The target is fluoroacetyl-CoA thioesterase from Streptantibioticus cattleyicolor, an enzyme that hydrolyzes fluoroacetyl-CoA. The site is an exposed β-strand edge, together with a neighboring helix and a short stretch of another strand.

Target sequence: MKDGMRVGERFTHDFVVPPHKTVRHLYPESPEFAEFPEVFATGFMVGLMEWACVRAMAPYLEPGEGSLGTAICVTHTAATPPGLTVTVTAELRSVEGRRLSWRVSAHDGVDEIGSGTHERAVIHLEKFNAKVRQKTPAG

The starting design is a 69-residue minibinder: MILAISFREVDGKIEVQVDYLEKLPDGKEVEKVAHFPNAKRYPELAEEIREAGNLGKLPVEEVLELLAQ

Predicted complex (target, then binder):
């Protein structure tokens, strides 16, 4: 990972919630989710927080590097209908080798809707993929 | 249509990235990304986002032209 990433750096990511990021779209296989309100799903909010962190760290990755989420601990405290803009703020809290810890929060223009922490690990993509292939059934 | 806008300020420069849908002549939509390493006029866009309440209401061409200045 390249130098220059600073603890305390804040990154902002604005995203309009589309109709296909509501609860029913988390698992189209689930008949239970299909009956729930059409609001921004917690799982997609988590994904949006991950995306903010992914984009924030992208300029500091070396060729052949990527990152994977290793922990997420957040609350989701208000509902957001499709059409609203969600603003995620990601703040780098620590860098320990290839492990990064983030403070993340989200606001939908009306309420704070979620906050907490997220951890990511920098990986070498080819090495990691080779390791994962060892778990894949022989094709 | 604008899907997402990201920004940070580093060493007095405002780096902005815009994710948007572009409609091709055949009617298909593709996702594109535009990157502006120092979008001096980003504060004006941020104000428009607050006023509109929805990024999707902002014309893509106007956003990209503003950020390129």
């Amino acid at each position: 990972m390249k130098d220059g990433m600073r603890v305390g750096e804040r990154f902002t990511h604005d995203f309009v919630v589309p109709p296909h990021k509501t609860v029913r779209h988390l698992y189209p296989e689930s008949p239970e989710f299909a009956e729930f309100p059409e609001v921004f799903a917690t799982g997609f909010m988590v994904g949006l927080m991950e995306w903010a962190c992914v984009r924030a760290m992208a300029p500091y990755l070396e060729p052949g590097e990527g990152s994977l989420g290793t922990a997420i601990c957040v609350t989701h405290t208000a509902a957001t209908p499709p059409g609203l803009t969600v603003t995620v703020t990601a703040e780098l809290r620590s860098v320990e080798g290839r492990r990064l810890s983030w403070r993340v929060s989200a606001h939908d223009g009306v309420d704070e809707i979620g906050s907490g922490t997220h951890e990511r690990a920098v990986i070498h993509l080819e090495k990691f993929n080779a390791k994962v292939r060892q778990k894949t059934p022989a094709g | 249509m604008i899907l997402a806008i990201s920004f940070r300020e580093v060493d007095g420069k405002i780096e902005v990235q815009v994710d948007y849908l572009e409609k091709l002549p055949d009617g298909k939509e593709v996702e594109k990304v535009a990157h502006f390493p120092n979008a001096k006029r980003y504060p004006e866009l941020a104000e428009e986002i607050r006023e509109a309440g929805n990024l999707g209401k902002l014309p893509v061409e106007e956003v990209l032209e503003l950020l390129a200045q």

The binder's first strand pairs with the target's edge through backbone hydrogen bonds to target Thr12, Asp14 and Val16. Its second strand faces Arg55 on the target helix, and a loop reaches target Gly83 and Thr85. All structures and outcomes here are computed predictions, so real binding may differ. Each variant is made from, and compared with, the best binder so far, called the working design.

## Variant 1

A4S+F7S+N54E+G56W is strongly disfavored by the calculation. In the binder's first strand, Ala4 rests against target Trp51 and Phe7 against target Thr12, and both become polar serines. The loop gains a charge at position 54 and a bulky ring at 56, near target Val16. No reliable complex is predicted, and the fault cannot be assigned to any one change.

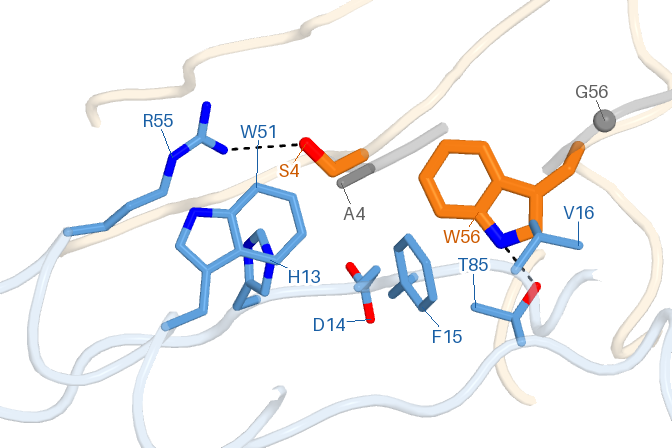
A4S and G56W near target Trp51 and Val16, with old side chains in gray, new ones in orange and target residues in blue. Here and below, any dashes link polar atoms that lie close in one sampled model; only those that persist from model to model count as bonds in the text.

## Variant 2

With L3W+I5R+F7I+R8Y, predicted affinity is far lower. Binder positions 3, 5 and 7 supply the backbone pairing, while Arg8 forms a salt bridge with target Glu9. Rewriting so much of the first strand leaves the binder without a dependable placement and obscures the individual effects.

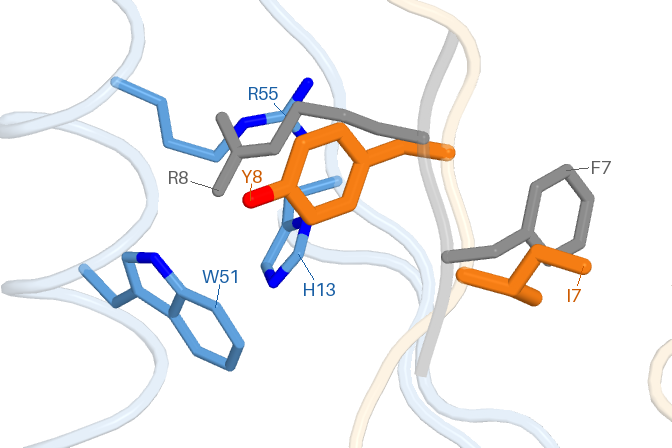
R8Y and F7I, with the old binder laid onto the new pose and target His13, Trp51 and Arg55 shown.

## Variant 3

R8Y alone gives a much poorer predicted binder. Besides pairing with target Glu9, binder Arg8 lies against target Phe11 and Ala56 and hydrogen-bonds to the latter's backbone. Tyrosine has neither the charge nor the flexible reach of arginine, which probably explains why no convincing complex forms. This change could by itself account for the result of variant 2.

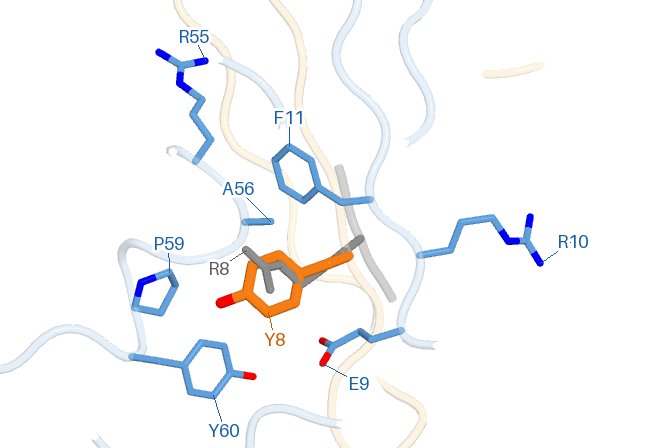
R8Y among target Glu9, Phe11, Ala56 and their neighbors.

## Variant 4

F7K leaves predicted binding about the same. Binder Lys7 keeps the backbone hydrogen bond to target Thr12 but gives up the ring's packing. Elsewhere, the binder's loop gains contacts while its Leu3 and Ala4 lose theirs. The aromatic ring appears dispensable, but the change is not carried forward.

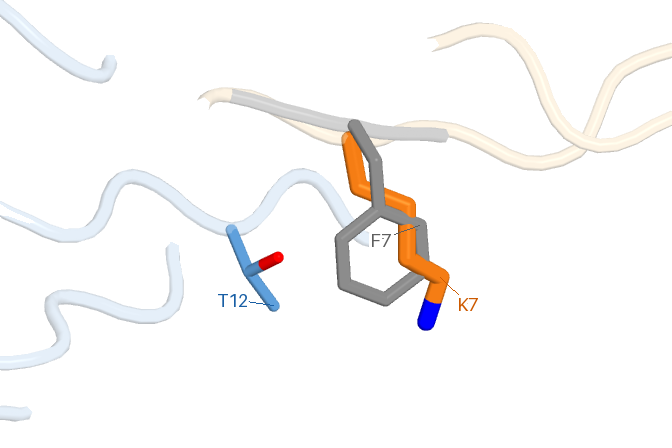
F7K beside target Thr12.

## Variant 5

D19Q is predicted to impair binding severely. Asp19, on the binder's second strand, forms a salt bridge with target Arg55. Glutamine is neutral and longer, and with it the docking becomes uncertain. The lost charge pair is a likely cause, although length may matter too.

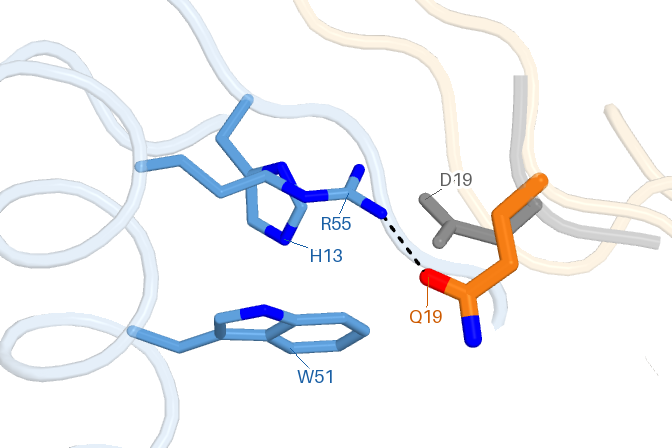
D19Q near target His13, Trp51 and Arg55.

## Variant 6

The calculation strongly disfavors A4I. The methyl group of binder Ala4 fits against target Trp51, beside the paired strands. Isoleucine offers more hydrophobic surface, yet yields no reliable complex. The space is probably too tight for a branched side chain, which would push the backbones apart.

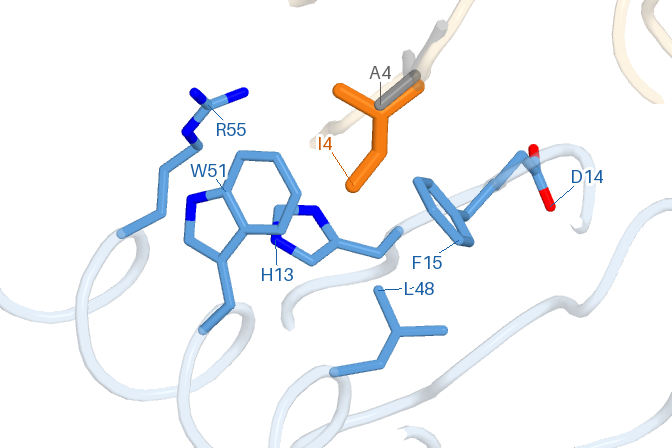
A4I amid target His13, Phe15, Leu48 and Trp51.

## Variant 7

Predicted affinity is much lower for D19E+G53Y. Glutamate retains the charge facing target Arg55 but extends it by one carbon, while tyrosine replaces a loop glycine that only grazes target Gly83 and Thr85. A misplaced carboxylate, a crowded loop or both could explain why the binder finds no settled position.

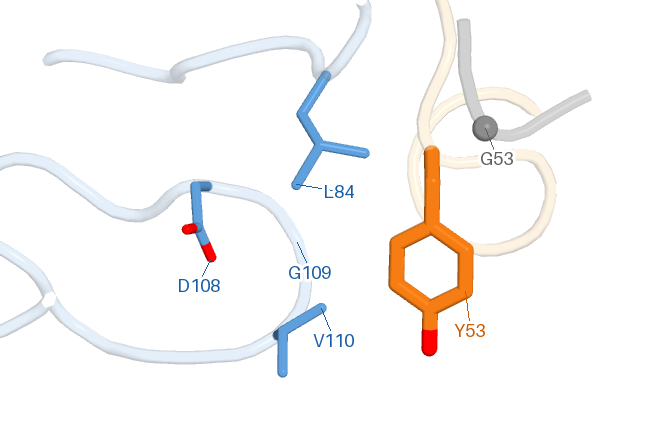
G53Y with target Leu84, Asp108, Gly109 and Val110.

## Variant 8

F7N makes no clear difference to predicted affinity and is not kept. Like lysine, asparagine preserves the backbone bond to target Thr12 without packing against it. Binder Gly53 gains a backbone bond to target Thr85, and binder Ala4 loses its packing with target Trp51. Position 7 again seems to act mainly through its backbone.

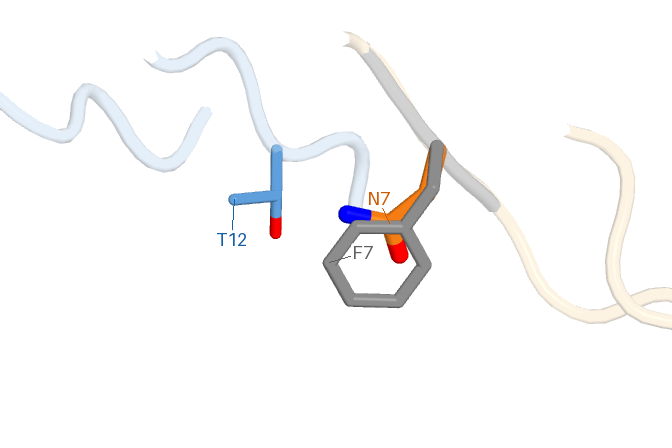
F7N beside target Thr12.

## Variant 9

S6E+R8M+G53H+L55Y is predicted to diminish binding sharply. The changes replace binder Ser6, whose small hydroxyl bonds to target His13 and Arg55, and remove the charge that pairs with target Glu9. They also put two rings in the loop. No trustworthy complex remains; the loss of binder Arg8 is a plausible contributor, though it is not isolated here.

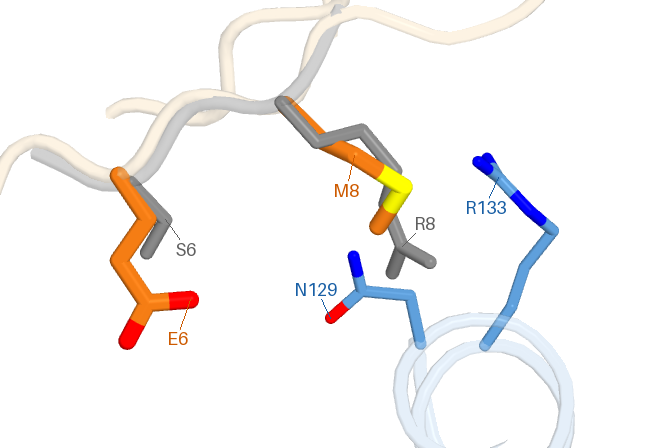
R8M and S6E, with the old binder laid onto the new pose and target Asn129 and Arg133 shown.

## Variant 10

L3I is predicted to improve binding and becomes the working design. Binder Ile3 keeps the backbone bond to target Val16 and adds packing against target Phe15, while binder Gly53 gains a backbone bond to target Thr85. Branching at the β-carbon suits a strand and may help present the side chain to the aromatic ring.

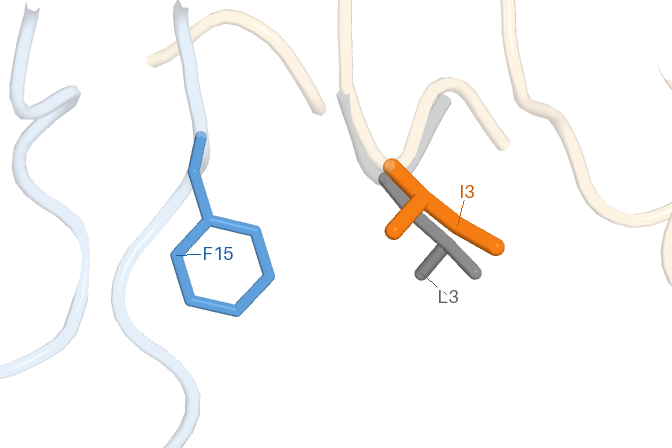
L3I beside target Phe15.

## Variant 11

The calculation is about neutral toward G53I, which is not retained. Binder position 53 loses its backbone bond to target Thr85, and its loop neighbors Asn54 and Leu55 also shed contacts. Meanwhile, binder Arg50 gains a salt bridge to target Asp14 and a hydrogen bond to target Thr87. The gains and losses appear to cancel.

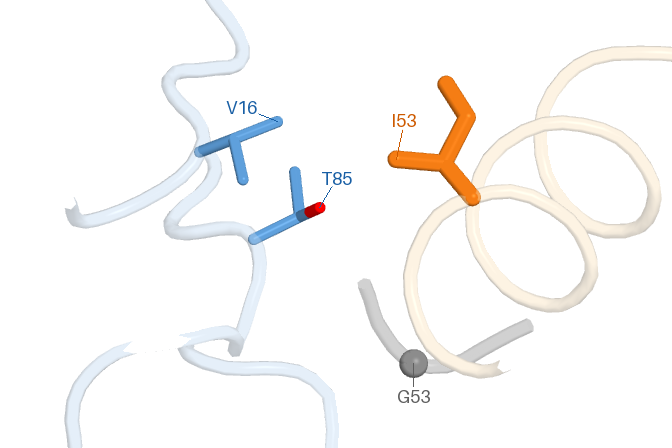
G53I near target Val16 and Thr85, with the old binder laid onto the new pose.

## Variant 12

I3L+A4F+I5Y+G56V is a far poorer predicted binder. It undoes the isoleucine at position 3 and enlarges three other residues, leaving no credible docking. Binder Ala4 only brushes target His13, Asp14, Phe15 and Trp51, but light contact need not mean free space. Given A4I, crowding by phenylalanine is a reasonable but unproven explanation.

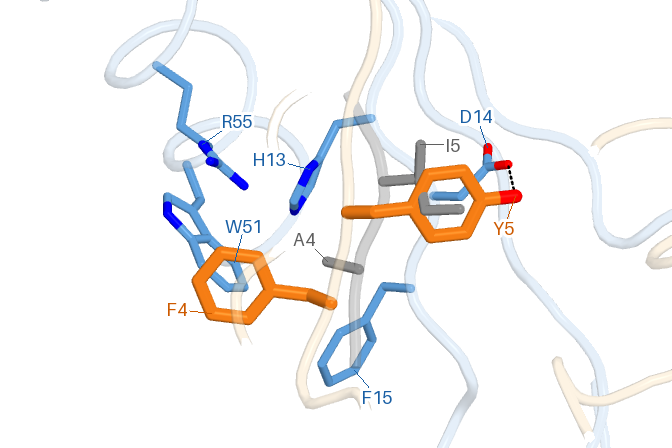
A4F and I5Y near target Asp14, Phe15 and Trp51.

## Variant 13

F7K, now in the Ile3 background, leaves predicted affinity essentially unchanged. The backbone bond to target Thr12 survives while the packing disappears, as do the backbone bonds from binder Ile3 and Gly53 to the target. The result agrees with the earlier tolerance at position 7, and the working design keeps Phe7.

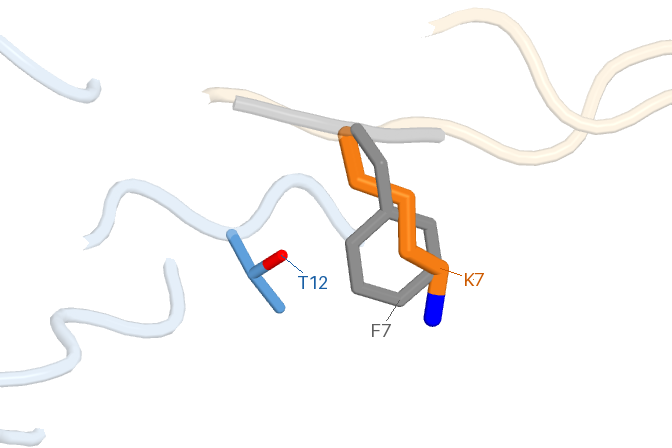
F7K next to target Thr12.

## Variant 14

A46R is predicted to boost binding and is carried forward. Ala46, in the binder's first helix, has no steady contact with the target, whereas arginine reaches target Asp14 to form a salt bridge. Binder Asn54 gains a hydrogen bond to target Thr85 as binder Gly53 and Leu55 give up contacts. The benefit probably comes from matching the charge of a target residue whose backbone is already engaged.

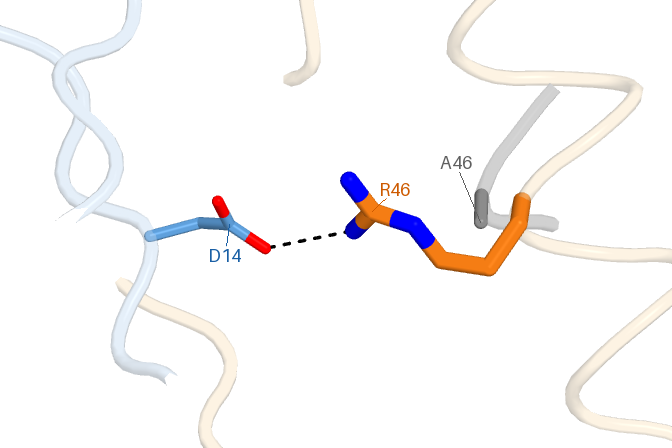
A46R with target Asp14.

## Variant 15

The calculation strongly favors I14T+Q17I, and both changes enter the working design. Both lie on the binder's second strand. Position 14 has no steady target contact before or after, and position 17 lies against target Arg55 as either residue. Isoleucine might suit the aliphatic part of that arginine, but the contacts do not explain so large a gain.

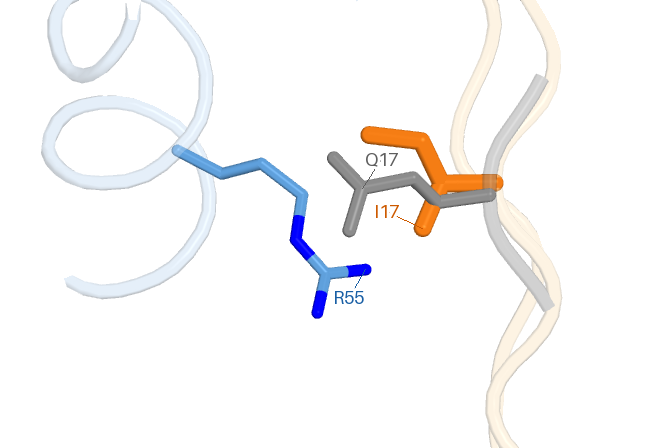
Q17I beside target Arg55.

## Variant 16

Predicted affinity is higher with I3L+I5L+F7Y+E48R, and all four changes are kept. The strand pairing persists, and binder Tyr7 rests on target Thr12 as phenylalanine did. Packing is lost between binder position 3 and target Phe15, and between binder Leu55 and target Thr85. Arg48, on the binder's helix, makes no steady target contact, though its reversed charge could act at a distance. The source of the gain is unresolved.

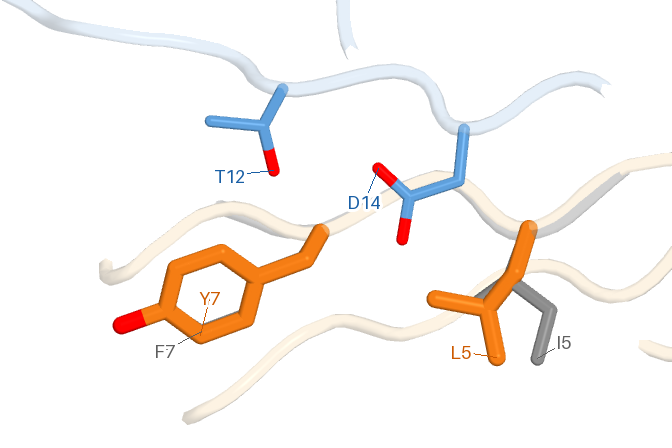
F7Y and I5L with target Thr12 and Asp14.

## Variant 17

The reversal I17Q has little effect on predicted binding, and Ile17 stays. Either side chain lies against target Arg55. Isoleucine is thus unnecessary in this background, which suggests that the gain in variant 15 owes something to I14T or depends on the surrounding sequence.

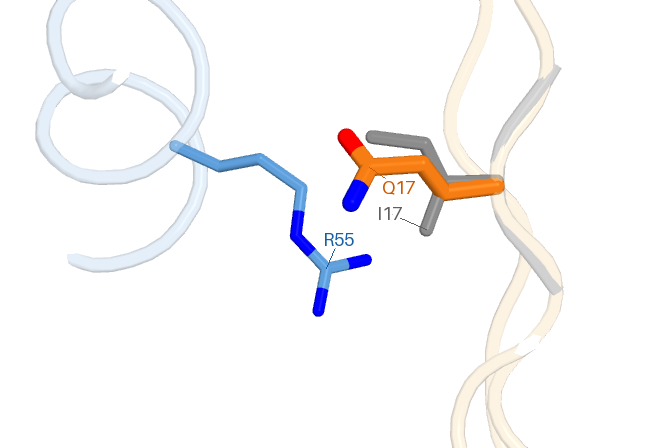
I17Q beside target Arg55.

## Variant 18

Y7E+L24E is slightly disfavored by the calculation and is set aside. Binder Glu7 keeps the strand pairing and trades packing on target Thr12 for additional hydrogen bonds to it. Position 24, on the binder's second strand, makes no steady target contact in either form. Added negative charge may be unwelcome near the target's acidic strand, but the two changes are not separated.

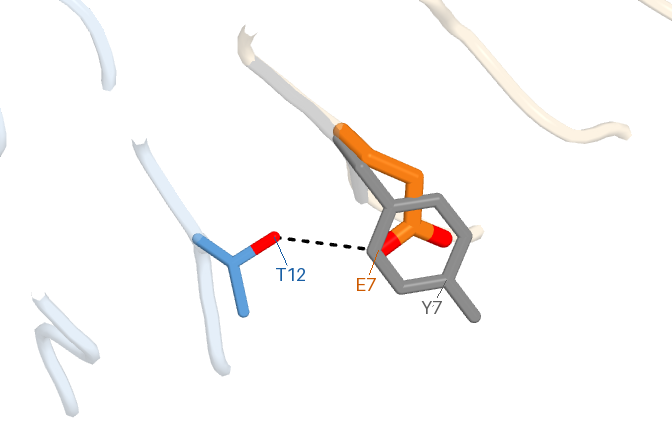
Y7E beside target Thr12.

## What the target wants

The best design is variant 16, a far better predicted binder than the start. It carries I5L+F7Y+I14T+Q17I+A46R+E48R, with position 3 back at leucine.

Final sequence: MILALSYREVDGKTEVIVDYLEKLPDGKEVEKVAHFPNAKRYPELRERIREAGNLGKLPVEEVLELLAQ

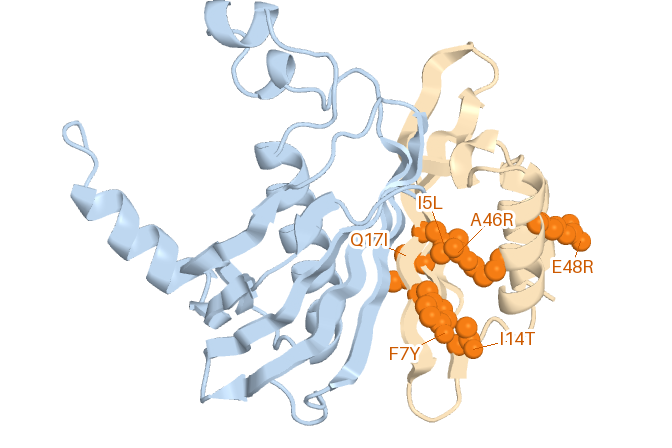
The final complex, with the target in pale blue, the binder in pale orange and side chains that differ from the start as orange spheres.

The predictions favor a binder strand whose positions 3, 5 and 7 pair with the backbone of target Val16, Asp14 and Thr12. Leucine or isoleucine serves at 3 and 5, while 7 accepts aromatic residues, lysine or asparagine. The opposite face of that strand appears more demanding: a small Ala4 against target Phe15 and Trp51, Ser6 bonded to target His13 and Arg55, and Arg8 reaching target Glu9 and Ala56.

Around this core, the modelled interface uses complementary charges, with binder Asp19 meeting target Arg55, binder Arg46 meeting target Asp14, and binder Asp11 meeting target Arg6. In the binder's loop, Asn54 hydrogen-bonds to target Gly83 and Thr85, and Leu55 covers target Val16. Binder Thr14 and Ile17 are favored as a pair, although glutamine does about as well at 17 in the final background.

The predictions argue most directly against added bulk at binder position 4 and against giving up Arg8 or Asp19. Aromatic residues in the loop also warrant caution, though they appear only alongside other suspect changes.